Mutating a nanobody against a RelE/ParE family toxin

The target was a bacterial RelE/ParE family toxin from a type II toxin-antitoxin system.

Target sequence: MRYEVVITRSAERELKSLSVAVAQRIGDRLRALANGQHPGQARRLKGSANFRLRVGDYRVIYTVEDQSRRVTILAIGHRRDVYKDR

Starting nanobody, numbered sequentially along the chain: QVQLVESGGGLVQAGGSLRLACIASGRTSSIKSMAWFRQAPGKEREFVAAILYLLGITYYGESVKGRFTISRDNAKNTVYLQMNRLKPEDTAVYFCAAEVKRLRFSPNERNYNFWGQGTQVTVSS

Computed backbone of the complex, before any changes:
């Protein structure tokens, strides 16, 4: 059984602004999430249901809803530009 | 508005291969993903495979994983379904579908906005 992965419009715009190489590496990690593989470098953010996944100098913020088998990609940003509302 | 036309269906013996094509026209720049669905007589429509345009990520239904490959020719607005090691159970009308609203991997047919008319695939034993 696989997960549905939904990419928010905000995260889509952030993906489009990245180099092809970085976007592809992020895409490979998203494929793993869609296949139900929870990467070991993902960390649950303190005090929230959000997860953080590192890809080079970038971070991907996402949620997992296990009952609906859905992953939502909320934000993608450079690790120095920490998103405040996660 | 997007128009989708499937081709490449036909009759093939079990163990054989076919390659389906889905050609998109119209506002093709709005497409975020393409998928194949199939429907056998008396059954509900079943998800087969999808490809996300932005990332090139592919996703497969359990019954076809390892046998079918979805791919895209970026220059020609065409998505292919390579079907190998075909079984009689693969006999169905195959539909191409496009999603234009949101970038997602989704097996749910309700998320797809535009549909082709379908192409028949018949696998004889």
């Amino acid at each position: 059984m696989r997960y549905e992965v939904v990419i928010t419009r905000s995260a889509e715009r952030e993906l489009k602004s990245l180099s092809v190489a970085v976007a592809q590496r992020i895409g490979d990690r998203l494929r793993a999430l869609a296949n139900g593989q929870h990467p070991g470098q993902a960390r649950r953010l303190k005090g929230s249901a959000n997860f953080r996944l590192r890809v080079g100098d970038y971070r991907v913020i996402y949620t997992v809803e296990d009952q609906s088998r859905r992953v939502t990609i909320l934000a993608i940003g450079h690790r120095r530009d920490v998103y405040k509302d996660r | 508005q997007v128009q989708l036309v499937e081709s490449g269906g036909g009759l093939v013996q079990a163990g054989g291969s076919l390659r389906l094509a889905c050609i998109a026209s119209g506002r093709t720049s709005s497409i975020k993903s393409m998928a194949w669905f199939r429907q056998a007589p008396g059954k509900e429509r079943e998800f087969v495979a999808a490809i996300l345009y932005l990332l090139g990520i592919t996703y497969y239904g359990e019954s076809v994983k390892g046998r079918f490959t979805i791919s895209r020719d970026n220059a020609k607005n065409t998505v292919y379904l390579q079907m190998n090691r075909l079984k009689p159970e693969d006999t169905a009308v195959y539909f191409c579908a496009a999603e234009v609203k949101r970038l997602r991997f989704s097996p749910n047919e309700r998320n797809y906005n535009f549909w082709g008319q379908g192409t028949q695939v018949t696998v004889s034993s």

Every structure described here, and every gain, loss or lack of change, was computed rather than measured.

1. S106N changed a serine in the binder's CDR3 that rested against target E4. The design outperformed the starting nanobody in silico and became the working design. The asparagine stayed against E4 and added a hydrogen bond to it, while binder L55 picked up target G27 and binder F105 reached target M1 and R31. The longer amide side chain may have helped by settling the surrounding interface, beyond any value of the hydrogen bond itself.

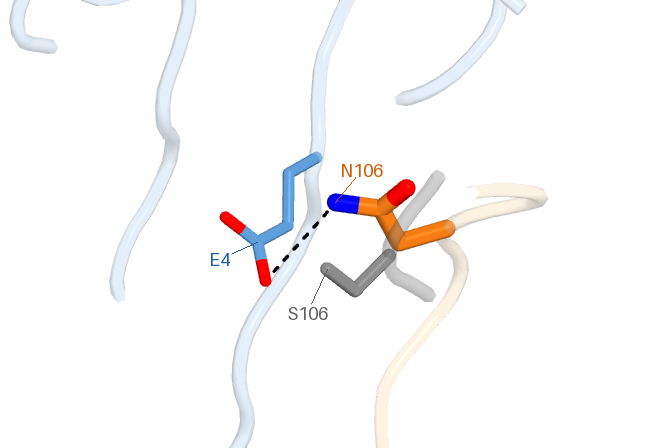
S106N beside target E4, with the old side chain in gray, the new one in orange and the target in blue. Dashes in these pictures mark polar contacts in a single prediction; the text counts only contacts that most of the models share.

2. I57Q/Y59H altered CDR2, where I57 lay across target Q24, G27, D28 and R31, and Y59 touched target M1. This design underperformed the working design by a wide margin in silico, and no reliable pose emerged. Putting a polar amide in place of a hydrophobic group on the target helix was a plausible cause, but the effects of the two mutations could not be separated.

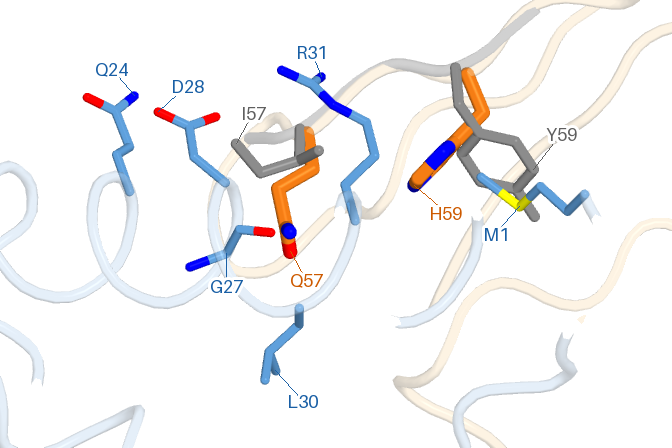
I57Q/Y59H laid onto the earlier design's pose, with target M1, Q24, G27, D28, L30 and R31.

3. T58S removed a methyl group from a CDR2 residue whose backbone hydrogen-bonded to target R31. In silico the serine outperformed the threonine, so the working design now carried T58S/S106N. The backbone hydrogen bond persisted and nothing new appeared, leaving the gain unexplained by the contacts.

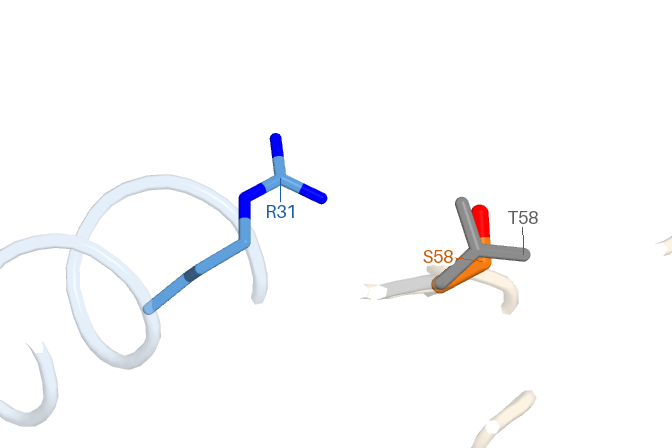
T58S next to target R31.

4. L103F replaced a CDR3 leucine that packed against target I7 and paired with it through a main-chain hydrogen bond. The design underperformed heavily in silico. Phenylalanine kept these interactions and also touched target E12, but binder K32 came close to the like charge of target K16, and binder I57 lost target Q24. The ring may have been too bulky to fit without disturbing the other loops.

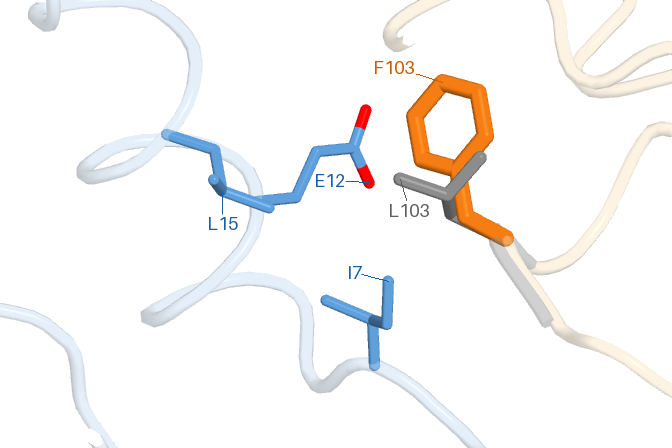
L103F among target I7, E12 and L15.

5. F105Y added a hydroxyl to a CDR3 residue that contacted target M1, V5, L30, R31 and A34 and shared a backbone hydrogen bond with V5. Tyrosine underperformed phenylalanine in silico. It held the backbone bond and most of the packing but lost target L30, and binder Y59 came away from target M1. A polar tip probably suited this largely hydrophobic patch between strand and helix less well.

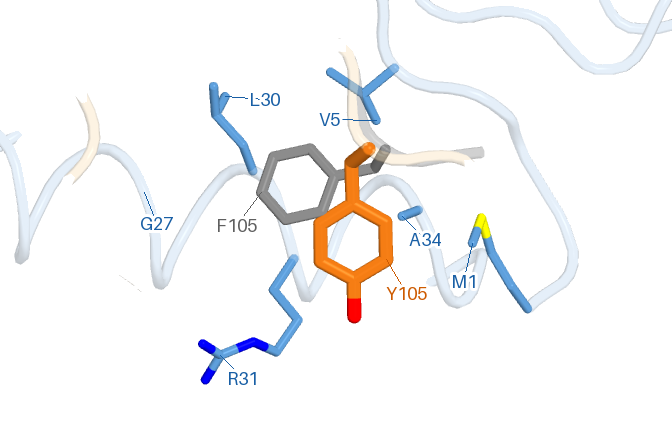
F105Y surrounded by target M1, V5, G27, L30, R31 and A34.

6. L103T put a smaller, polar residue in place of the binder leucine that paired with target I7 and packed against it. The result was a design that badly underperformed in silico and could not be placed on the target with confidence. Threonine likely lacked the reach and nonpolar surface to cover I7 as leucine did.

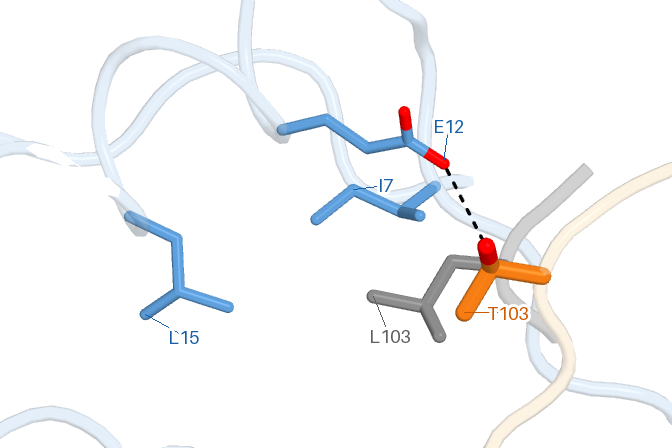
L103T with target I7, E12 and L15.

7. R102Y/R104A replaced two CDR3 arginines that both leaned on target V6, with R104 also forming a salt bridge to target E4. In silico, the pair greatly underperformed the working design. No dependable binding geometry was predicted. Alanine could not have kept the salt bridge and offered little to cover V6, which may explain the loss, although the tyrosine could also have contributed.

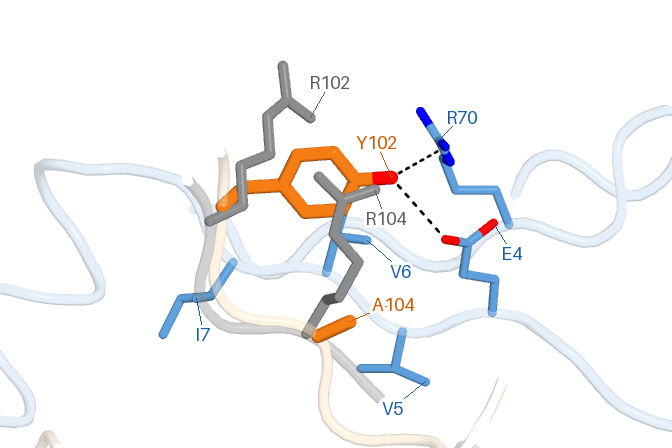
R102Y/R104A with target E4, V5, V6, I7 and R70.

8. Y59V shortened the CDR2 side chain that lay against target M1. The design underperformed in silico. Valine still touched M1, but nearby binder I57 lost its contact with target Q24. The aromatic ring may have offered a broader surface to the methionine or helped hold this part of CDR2 in position.

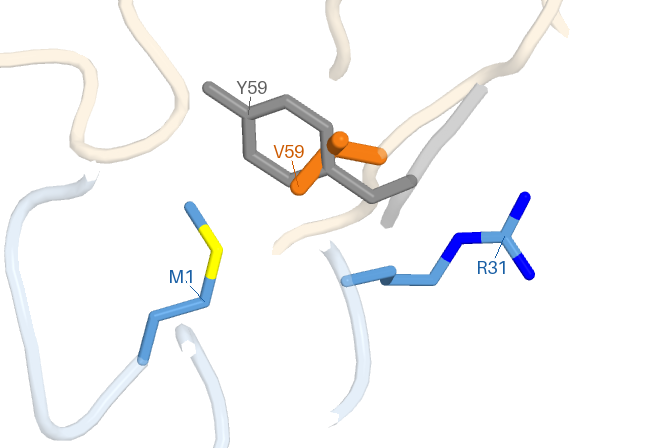
Y59V near target M1 and R31.

9. I57T exchanged the binder isoleucine, which in the working design covered target Q24 and G27, for another beta-branched residue. Threonine underperformed by a large margin in silico, and the pose became uncertain. A glycine leaves a shallow hollow on a helix, and the one at target G27 probably needed a hydrophobic partner. The same need could have accounted for design 2.

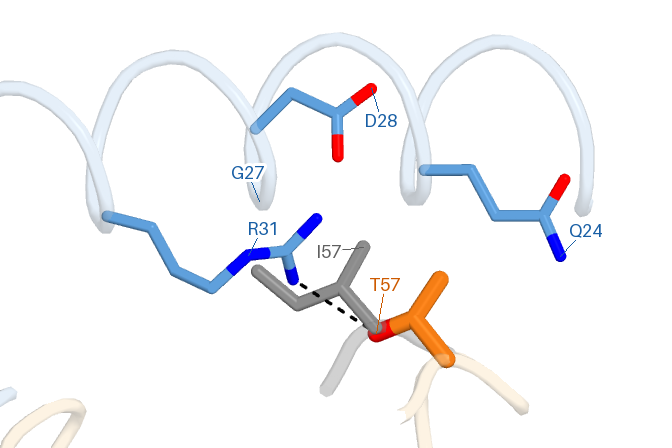
I57T facing target Q24, G27, D28 and R31.

10. P107W changed a CDR3 proline that had no consistent contact with the target. This design underperformed severely in silico and gave no trustworthy model of the complex. Proline restricts the backbone, so it may have been shaping the contact segment just before it. Alternatively, there may have been no room for tryptophan.

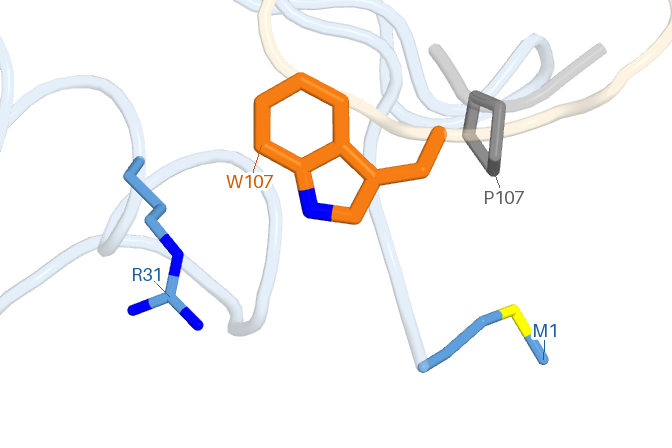
P107W with target M1 and R31.

11. L54E introduced a negative charge at a CDR2 leucine that rested on target E12 and K16. The mutant strongly underperformed the working design in silico. The glutamate formed a salt bridge with K16, but the pose shifted. Binder L55 and I57 left target G27 and picked up target K16 and A23 respectively, the backbone of binder S58 bonded to target Q24, and binder K32 lost its packing on target E12. The new ion pair apparently did not make up for the displaced hydrophobic packing.

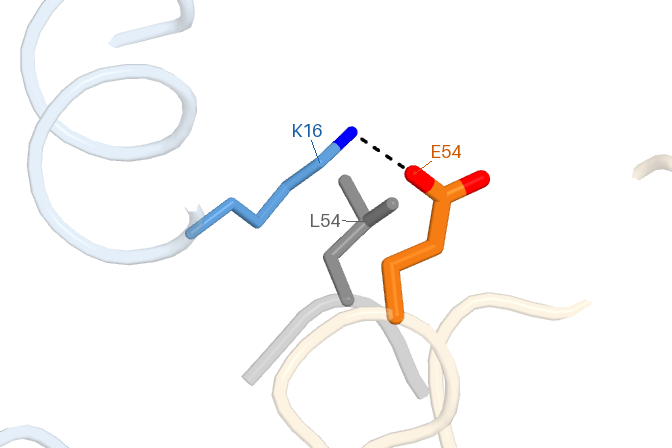
L54E beside target K16, with the old binder laid onto the new pose.

12. G56K gave a long side chain to a CDR2 position that only grazed target Q24. The design performed about level with the working design in silico and was not kept. Lysine lay against target V20 and Q24, its backbone hydrogen-bonded to Q24, and binder L55 reached target L30. There was evidently room here, though the cost of ordering a flexible lysine may have offset the added contacts.

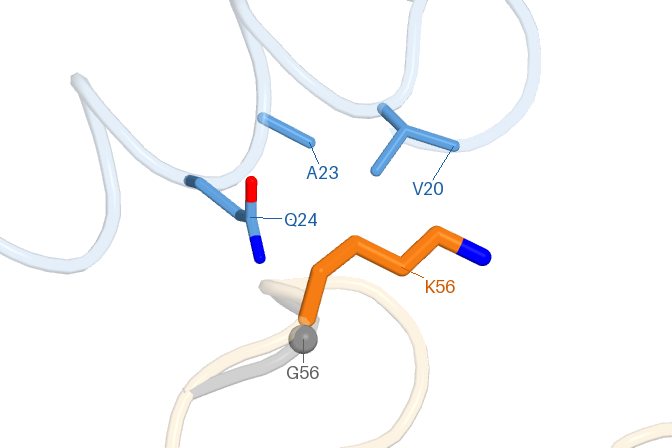
G56K alongside target V20, A23 and Q24.

13. N106T replaced the binder asparagine that touched target E4 and hydrogen-bonded to it. In silico, threonine underperformed. It made the same kinds of contact with E4, and binder N111 even gained a hydrogen bond to that glutamate, so the contacts did not explain the drop. A hydrogen bond to E4 was therefore unlikely to be the whole reason for asparagine's advantage.

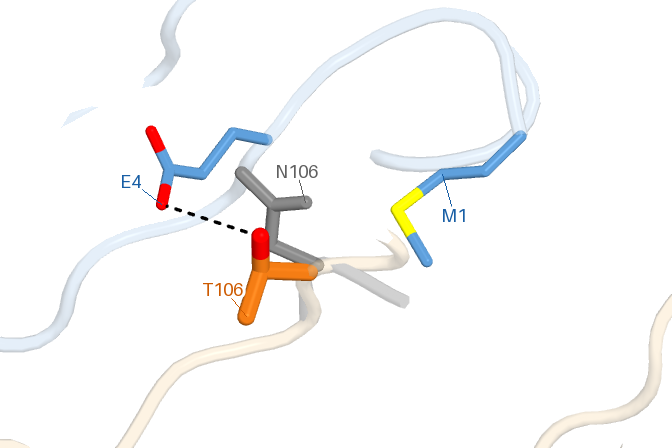
N106T with target M1 and E4.

14. L103W placed the largest aromatic side chain where the binder leucine sat on target I7 and paired with its backbone. The design underperformed sharply in silico, with no well-defined pose. Taken with phenylalanine and threonine, this suggested a site with a narrow tolerance, suited to a medium-sized aliphatic group.

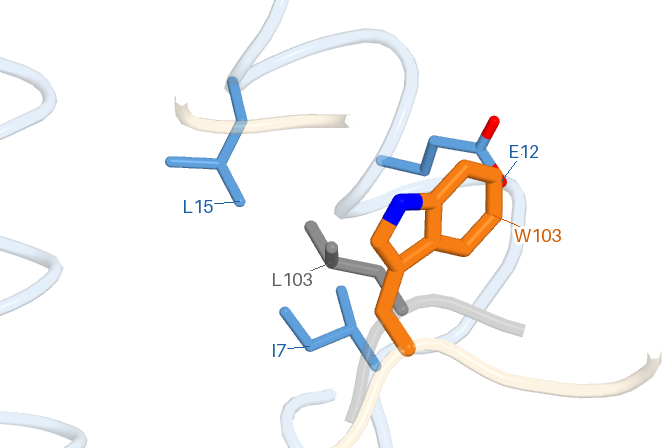
L103W among target I7, E12 and L15.

15. R104K substituted lysine for the binder arginine that formed a salt bridge with target E4 and covered target V6. The two were roughly on a par in silico, and the working design retained arginine. Lysine preserved both the salt bridge and the packing, suggesting that a positive charge on a long aliphatic stem mattered more than the guanidinium group itself.

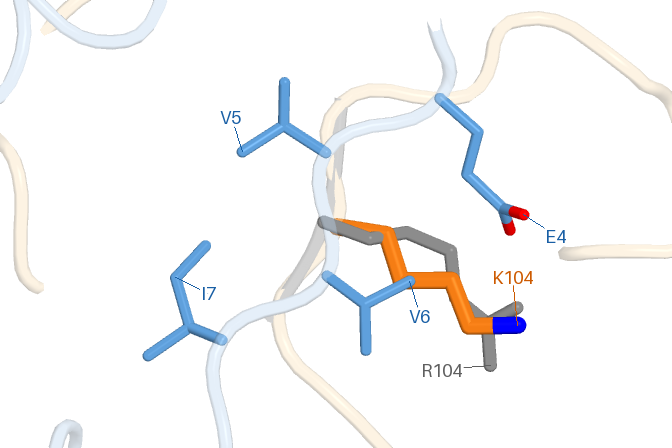
R104K along target E4, V5, V6 and I7.

16. G56N/F105I changed CDR2 and CDR3 together. Binder G56 had only brushed target Q24, while F105 contacted target M1, V5, L30, R31 and A34. The design outperformed the working design in silico, and both mutations were carried forward. N56 packed against Q24, and I105 kept V5, L30, A34 and the backbone bond to V5 while giving up M1 and R31. Binder L55 gained target L30, and binder N106 traded its packing on target E4 for a hydrogen bond to the backbone of target Y3. A compact isoleucine may have let the loops seat more closely, but neither mutation was tested alone.

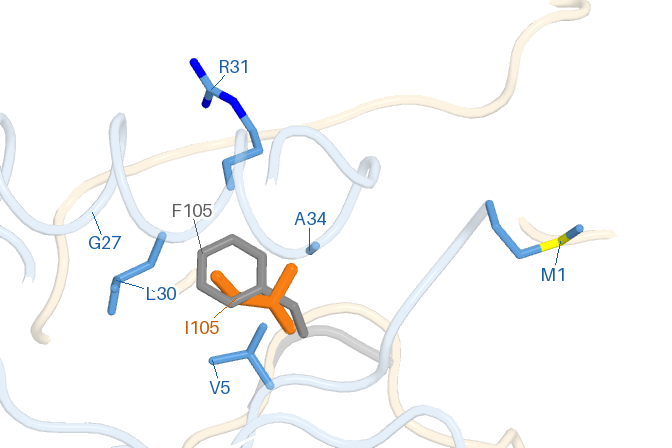
F105I with target M1, V5, G27, L30, R31 and A34.

17. I105M put an unbranched side chain in place of the binder isoleucine that sat against target V5, L30 and A34. Methionine underperformed the new working design by a long way in silico. It kept V5, L30 and the backbone bond but touched target R31 instead of A34, and binder L55 lost target L30. As with tyrosine, incomplete coverage of the V5, L30 and A34 patch was a likely cause, perhaps compounded by methionine's flexibility.

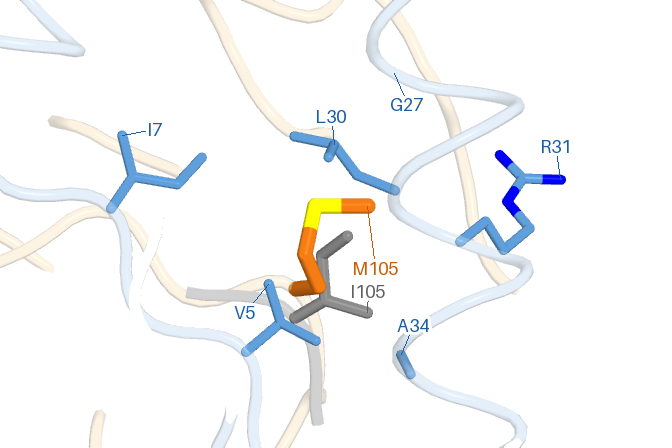
I105M amid target V5, I7, G27, L30, R31 and A34.

18. L55K brought a positive charge to a CDR2 position that packed against target L15, G27 and L30. This design underperformed in silico. The lysine lay instead along target K16 and A23 and hydrogen-bonded to the backbone of target K16 and L18. Binder I57 left target G27 and R31 for A23, and binder K32 stopped packing on target E12. New backbone hydrogen bonds from binder S58 and Y60 to target Q24 and R31, respectively, apparently could not compensate for uncovering the hydrophobic surface.

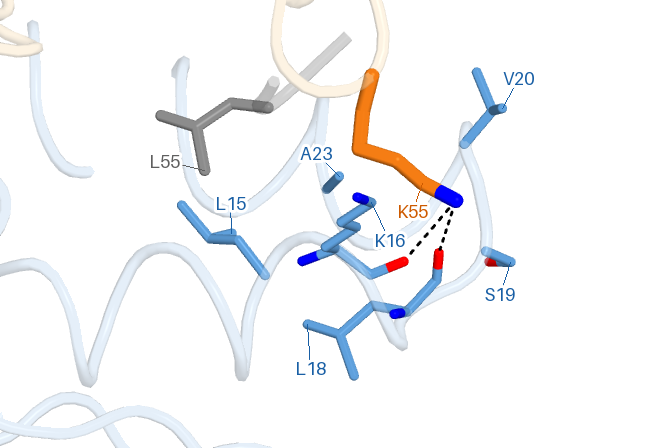
L55K with target L15, K16, L18, S19, V20 and A23, the old binder laid onto the new pose.

19. N111D turned a CDR3 asparagine in marginal contact with target E4 into an acid. In silico it essentially matched the working design, which stayed as it was. The aspartate sat near the like charge of E4, but the position was probably peripheral enough for solvent to soften the repulsion.

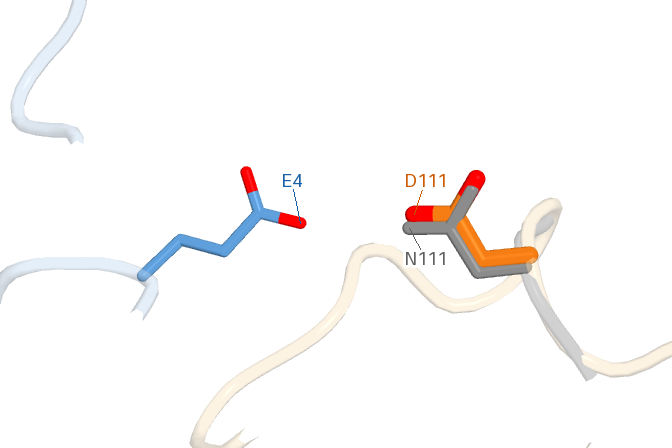
N111D near target E4.

The best design overall was design 16, which carried G56N/T58S/F105I/S106N. It far outperformed the starting nanobody in silico, and its interface was predicted with confidence.

Final sequence: QVQLVESGGGLVQAGGSLRLACIASGRTSSIKSMAWFRQAPGKEREFVAAILYLLNISYYGESVKGRFTISRDNAKNTVYLQMNRLKPEDTAVYFCAAEVKRLRINPNERNYNFWGQGTQVTVSS

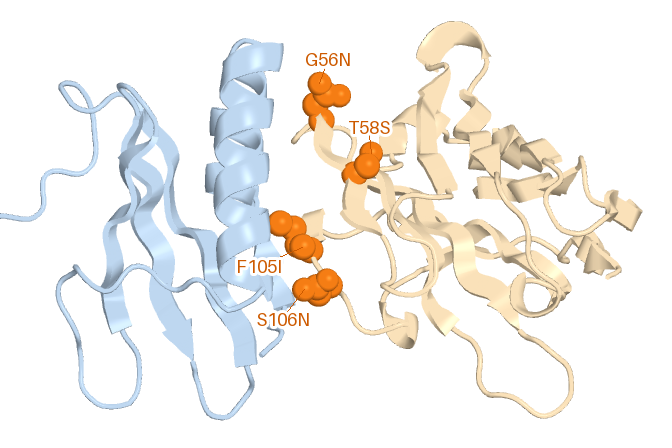
The whole final complex, with the target in pale blue, the binder in pale orange and the side chains that differ from the start as orange spheres.

The predictions favored a binder that paired CDR3 with the target's strand and laid CDR2 over its helices. In CDR3, positions 103 and 105 made backbone hydrogen bonds to target I7 and V5 and needed closely fitting hydrophobic side chains: leucine at 103, and at 105 one that covered target V5, L30 and A34 together, as isoleucine did in the best design. Between them, either arginine or lysine at 104 served to meet target E4 and cover V6. Asparagine was preferred at 106, where it ended up hydrogen-bonded to target R2 and the Y3 backbone, and proline seemed worth keeping at 107.

In CDR2, the predictions favored aliphatic residues at 54, 55 and 57, spread over target L15, K16, G27, L30 and R31, along with serine at 58 and tyrosine at 59. Position 56 had room for a polar side chain. The changes to avoid, by these estimates, were aromatics or threonine at 103, tyrosine or methionine at 105, and charged or polar replacements for the aliphatic residues of CDR2, even when they brought a new salt bridge or hydrogen bond.